Interviewer: What surface does the binder cover?

Designer: Exposed strands and neighbouring loops, with aromatic patches and scattered charges, on a Caldicellulosiruptor protein containing a putative glycosyl hydrolase family 98 carbohydrate-binding module. All structures and outcomes here are computed predictions of the interface, not measurements.

Interviewer: The target sequence is MIREGSYYEFGFNSTDAVVNGKKFYKNIWWYDRAYKDRKFRLIYKLHGKYAKFQFKYGVLDSSGKGVRGAVRIYGDNELLGEYTCELYDDPKSATLNISGVNYLTVEFESLVDNGEKIYMSICDPLLIP

The starting minibinder, our first baseline, is VLHDIDEVFRVERIGNILRIRVFRREGDRLVLIQVIDIPLDDDADDDEEREFTVVGEPFRIQH

Structure prediction before any mutation:
């Protein structure tokens, strides 16, 4: 629940998306305060046109100390992949089978409750027919 | 295509309205370019505040 006087942010292709010193110009990103159970989801309609989804992910260097988060990918409400990352991890790569998927959901979640800034990103997202 | 522009979507709940402020990032500052207010149902939950269906494809496509 968004509390009165607080906010979260998201965007695409930020020029500030840096994961452990590595910059990514093609990205999906989310910002919140790192409280327990803070989540964010984006849903994309794929029309079943793709077979694979490749991406990198990480916590952005703009985050505060000690943050850790989860990235989850769903296809038509089925969990396809679940990953964790923490501040200053190198960007990690994943490839998922999404054959026949109509709706792709990207989910970010804070896994800590320290109130620090958490920025997370999917980087270089690639859809392969 | 809006995905090629460095824009920030700031989302805030104000009563029964979800306010989205859209900023364009210009160097070290954000310039407000749009405000979108979306009414929330009386029974809206946290997922409705924190979930969007995106129009368009921000992904790269390999052929």
């Amino acid at each position: 629940m968004i509390r009165e006087g607080s906010y979260y942010e998201f965007g695409f292709n930020s020029t500030d998306a840096v994961v452990n010193g590595k910059k990514f110009y093609k990205n999906i990103w989310w910002y919140d305060r790192a409280y327990k159970d803070r989540k964010f989801r984006l849903i994309y309609k794929l029309h079943g046109k793709y077979a694979k989804f490749q991406f990198k992910y990480g916590v952005l260097d703009s985050s505060g100390k000690g943050v850790r988060g989860a990235v989850r990918i769903y296809g038509d409400n089925e969990l396809l992949g679940e990953y964790t990352c923490e501040l200053y991890d190198d960007p990690k790569s994943a490839t998922l089978n999404i054959s026949g998927v109509n709706y792709l959901t990207v989910e970010f979640e804070s896994l800590v409750d320290n109130g620090e800034k958490i920025y997370m990103s999917i980087c270089d997202p690639l859809l392969i027919p | 295509v809006l995905h090629d522009i460095d824009e920030v979507f700031r989302v805030e709940r104000i009563g029964n309205i979800l306010r989205i402020r859209v900023f364009r990032r210009e160097g070290d500052r954000l310039v407000l370019i749009q405000v979108i207010d979306i009414p929330l149902d009386d029974d809206a939950d946290d997922d409705e505040e924190r979930e969007f269906t995106v129009v368009g494809e921000p992904f790269r496509i390999q052929h």

How do they meet?

Designer: Binder F9 and V11 pair backbones with target F10 and Y8. Another binder strand, including R50 and F52, runs along target R41 and I43, while the binder's tail reaches target L127.

Interviewer: What happens when the binder takes E12Q/V55E?

Designer: Predicted binding is weaker. Position 12 only grazes the target beforehand, and neither new residue makes steady contact. The pose differs, but local contacts don't explain the loss.

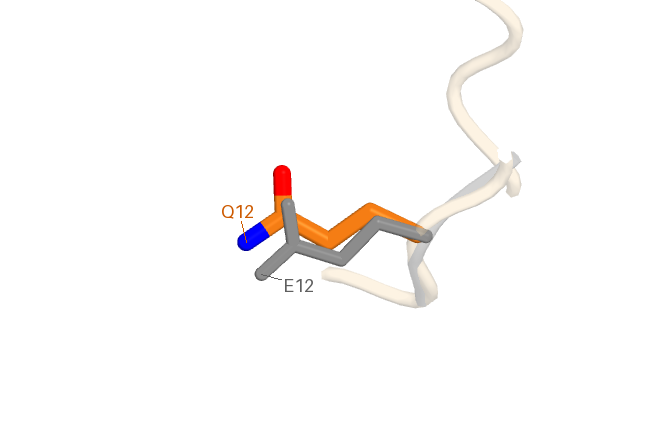
E12Q, with no target residue near enough to draw; close-ups show old side chains gray, new ones orange and target residues blue. Here and below, any dashes link polar atoms that lie close in one sampled model; the text follows the consensus of the predictions, so the two can differ.

Interviewer: And D47E/R50T?

Designer: This mutant underperforms badly in silico. In the baseline, D47 forms a salt bridge with target R41, and R50 bridges to target D32 while lying against Y8 and F40. Losing that long cation may matter, but the mutant's pose is too uncertain to interpret.

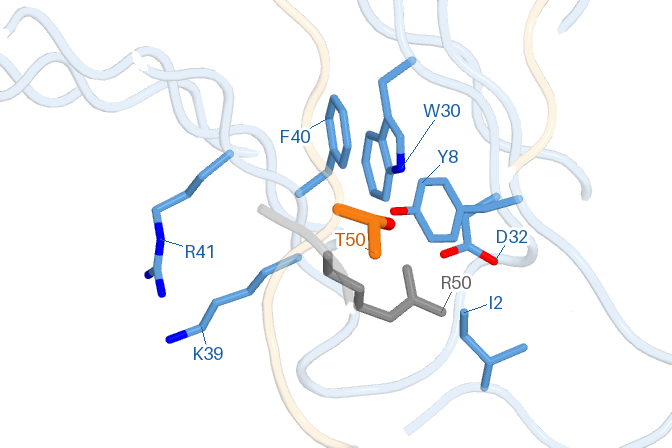
R50T on the baseline pose, near target Y8, D32 and F40.

Interviewer: How does H3E/V11A/E12R/R50V fare?

Designer: It is expected to hurt. The pose shifts, and positions 3 and 50 disengage. A11 keeps its backbone pairing but no longer reaches target F10. R12 gains packing against target Y7, apparently too little to compensate.

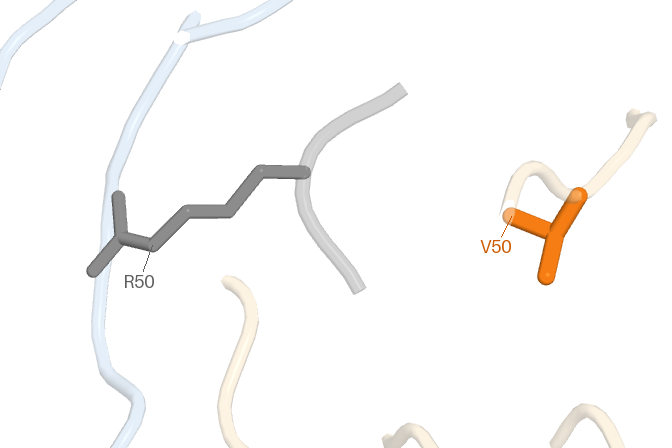
R50V, with no target residue near enough to draw.

Interviewer: What about E57N/I61L?

Designer: Predicted binding is about the same. Both positions let go of target Y50, which suggests that contact is dispensable.

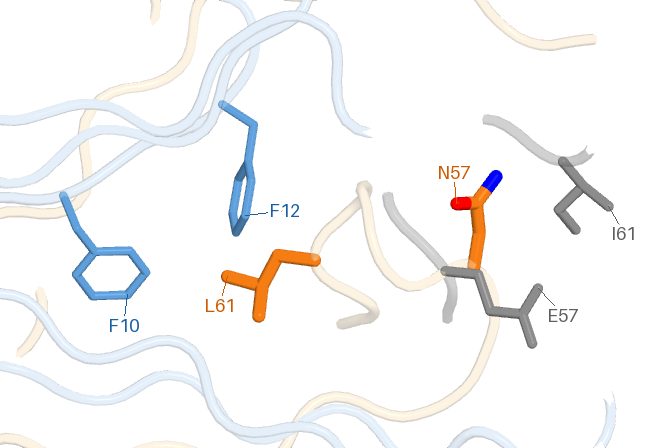
I61L and E57N, with target F10 and F12.

Interviewer: And E7Y/E12Q/E49V/H63Q?

Designer: It outperforms the baseline in silico and replaces it. Q12 now rests against target E4, G5 and Y7, hydrogen-bonding to G5's backbone. Removing a negative charge near E4 may help, though E12Q also appeared in the weaker E12Q/V55E, so context matters. V49 loses target I2, while positions 7 and 63 contribute little contact.

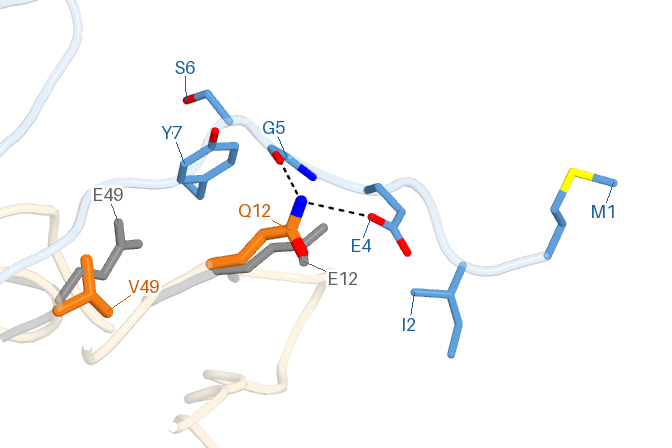
E12Q and E49V, with target I2, E4, G5 and Y7.

Interviewer: What does R50E/T53I/R60I/Q62F do?

Designer: Predicted binding is much weaker. E50 bridges to target R38 but puts a negative charge beside target D32. Positions 60 and 62 also lose their backbone pairing around target L127, so the damage may have several sources.

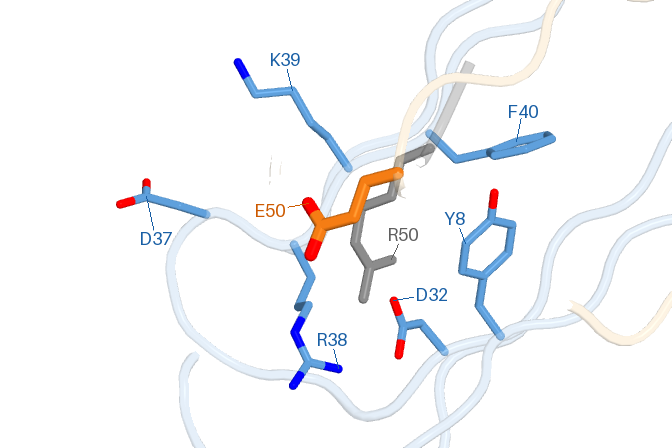
R50E, with target Y8, D32 and R38.

Interviewer: And Y7E/D37N/R50P/Q63H?

Designer: That is expected to hurt greatly. P50 loses arginine's contacts, and binder F52 unpairs from target R41. Proline lacks a backbone NH, so it plausibly disrupts this strand. The other changed positions have little contact either way.

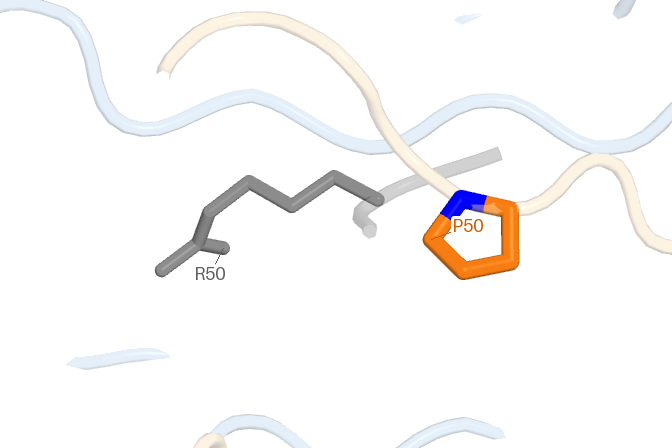
R50P, with no target residue near enough to draw.

Interviewer: How about I14R/E51T/R60A/I61F?

Designer: It holds level in silico. F61 settles among target I28, Y44 and F53, a hydrophobic setting suited to a ring. That may offset losing E51's salt bridge to target R41 and R60's backbone pairing.

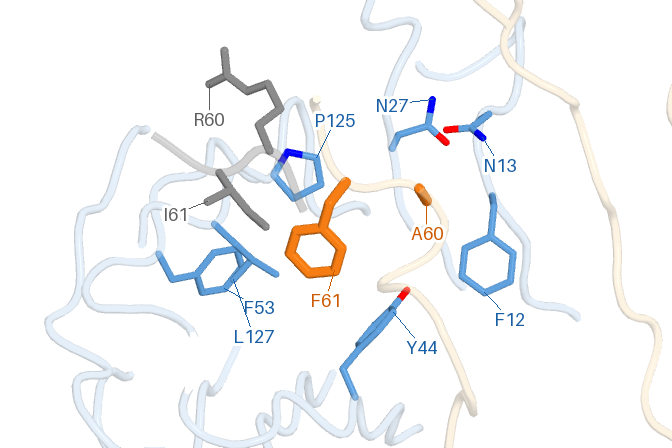
I61F and R60A, with target F12, Y44, F53 and L127.

Interviewer: What comes of D6N/E57Q?

Designer: Little difference is expected. Position 6 trades hydrogen bonds with target T15 for bonding to N13's backbone, and Q57 reaches target Y50. It looks like an even exchange.

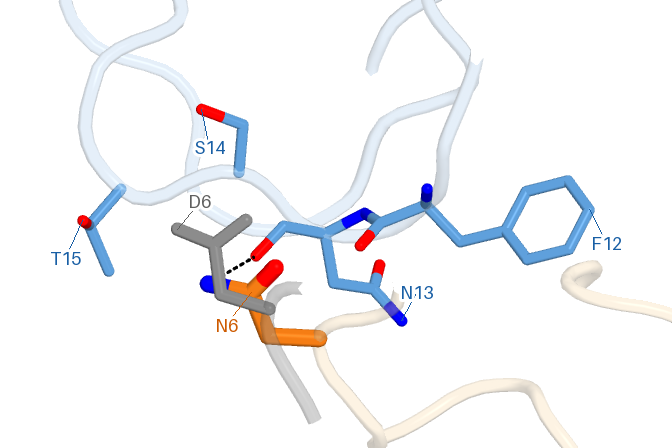
D6N, with target N13, S14 and T15.

Interviewer: And H3E/R10V?

Designer: Predicted binding is far weaker. R10 had lain across target Y7 and formed a salt bridge with E9, which valine cannot do. In the shifted pose, V10 meets target F10 and F40 instead. Position 3 has no steady contact either way, so suspicion falls on R10V.

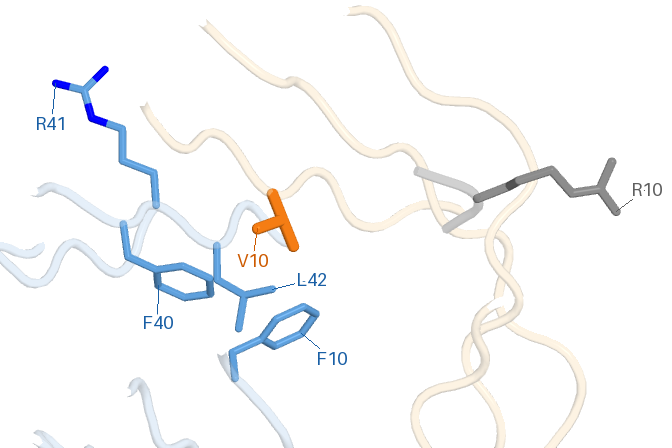
R10V, with target F10 and F40.

Interviewer: What about Q12R/I14M/R50F/F52L?

Designer: The mutant underperforms in silico. R12 gains a salt bridge to target E4, but F50 loses the one to D32. The smaller L52 only brushes target F10 and drops its backbone pairing. Those losses probably outweigh the gain.

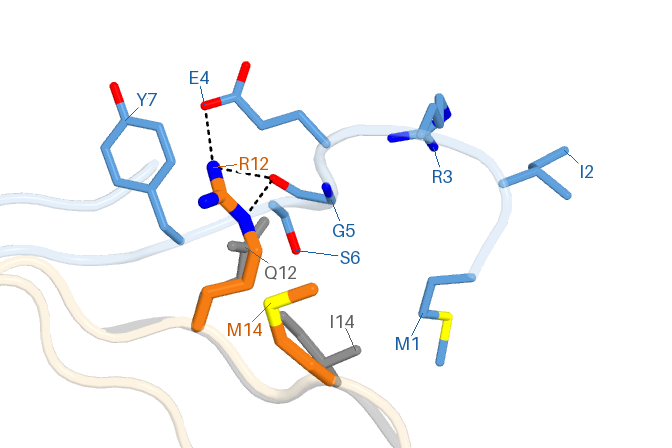
Q12R and I14M, with target E4, G5 and Y7.

Interviewer: And H3Y/Q12M?

Designer: Predicted binding is essentially unchanged. M12 gives up glutamine's hydrogen bond to target G5, while Y3's backbone bonds to target N13 and K26, perhaps compensating.

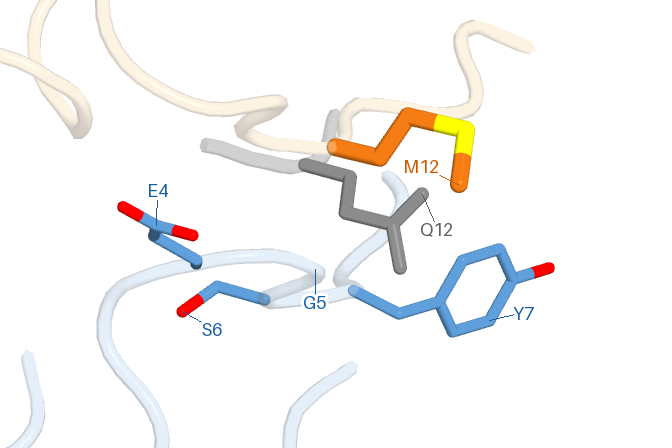
Q12M, with target E4, G5, S6 and Y7.

Interviewer: How does R10Q/R50Q compare?

Designer: It is expected to hurt. Q10 still lies against target Y7 and E9, and Q50 retains target Y8 and its backbone pairing with R41. Both salt bridges vanish, however, suggesting that charge matters at one or both positions.

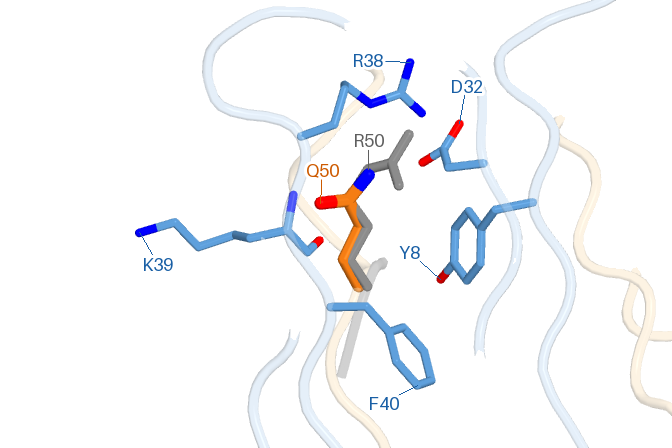
R50Q, with target Y8, D32 and R38.

Interviewer: What does D6N/P58T give?

Designer: Predicted binding is much stronger, and this becomes the baseline. N6 bonds to target N13's backbone, while position 58 leaves target F12, I28 and Y44. The pose shifts: binder L2 and H3 now cover that hydrophobic area, and R50 largely withdraws. D6N made little difference alongside E57Q, so removing proline may permit the rearrangement, though P58T never appears alone.

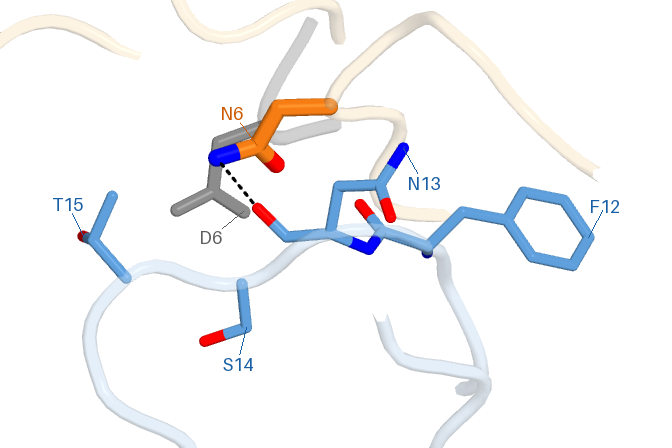
D6N, with target F12, N13, S14 and T15.

Interviewer: And A44S/E48R/R50V/T58P?

Designer: It underperforms severely in silico. R48 takes up the salt bridge to target D32, and V50 nestles against target F10 and F40. But the restored P58 returns to target F12 and I28, and binder L2 loses its packing. That fits proline favoring a poorer arrangement, without isolating it.

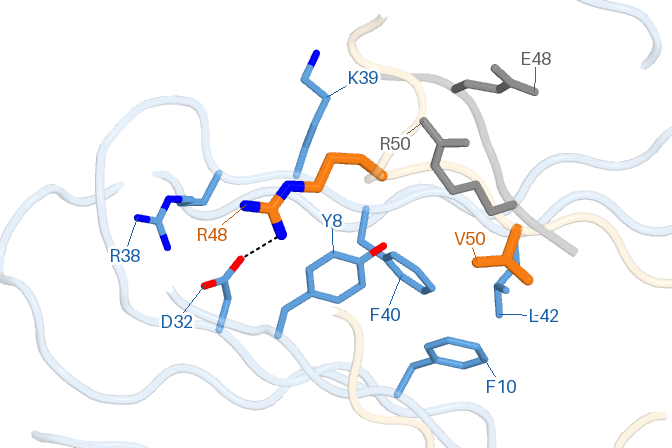
E48R and R50V, with target Y8, F10, D32 and F40.

Interviewer: What about H3E/V11A?

Designer: Predicted binding is much weaker. H3 had packed against target F12, I28 and Y44, hydrogen-bonding to Y44. Glutamate makes no steady contact, plausibly because its charge suits that patch poorly. A11 again loses target F10, and the pose shifts. Either change could be responsible.

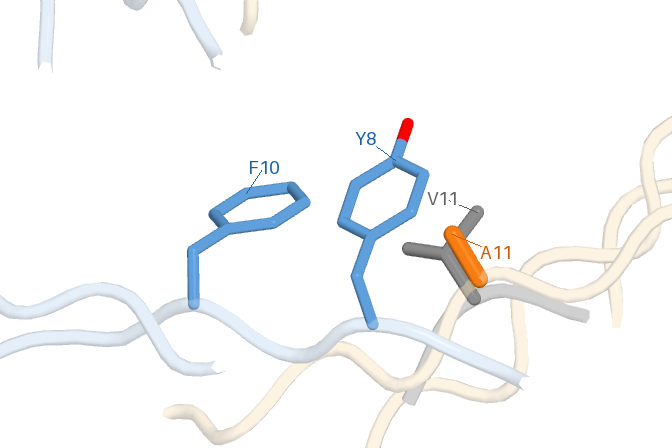
V11A, with target Y8 and F10.

Interviewer: Which design comes out best overall?

Designer: The one carrying D6N/E7Y/E12Q/E49V/P58T/H63Q, with a confidently modelled interface and far stronger predicted binding than the start: VLHDINYVFRVQRIGNILRIRVFRREGDRLVLIQVIDIPLDDDADDDEVREFTVVGETFRIQQ

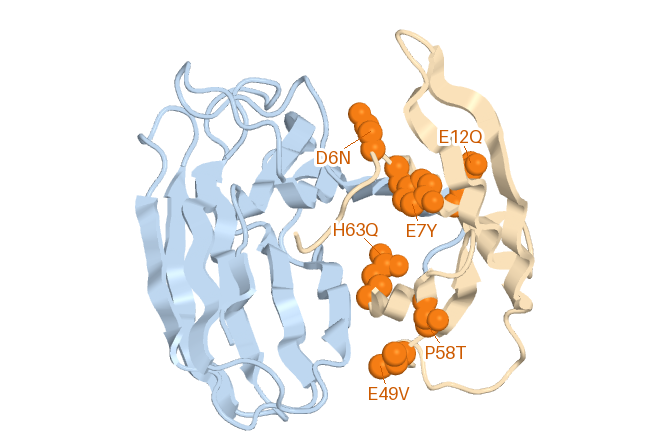
The final complex, target pale blue and binder pale orange, with changed side chains as orange spheres.

Interviewer: So what does this target want from a binder?

Designer: The predictions favor backbone pairing along its exposed strands, reinforced by hydrophobic packing. Binder Y7, F9, V11 and R13 pair with target F12, F10, Y8 and S6. Position 9 supplies a ring, position 11 seems to need more bulk than alanine, and arginines at 10 and 13 meet target E9 and E4.

At the binder's start, leucine at 2 and a hydrogen-bonding ring at 3 cover the patch around target Y44, while N6 bonds to target N13. At the other end, binder R60 and Q62 pair with target I43 and R41, and hydrophobic I61 covers target F10 and F40. Arginine at 50 appears valuable in the earlier pose but is peripheral in the final one.

The predictions argue against glutamate at 3, alanine at 11, losing the positive charge at 10, and restoring proline at 58, though each is seen only alongside other changes.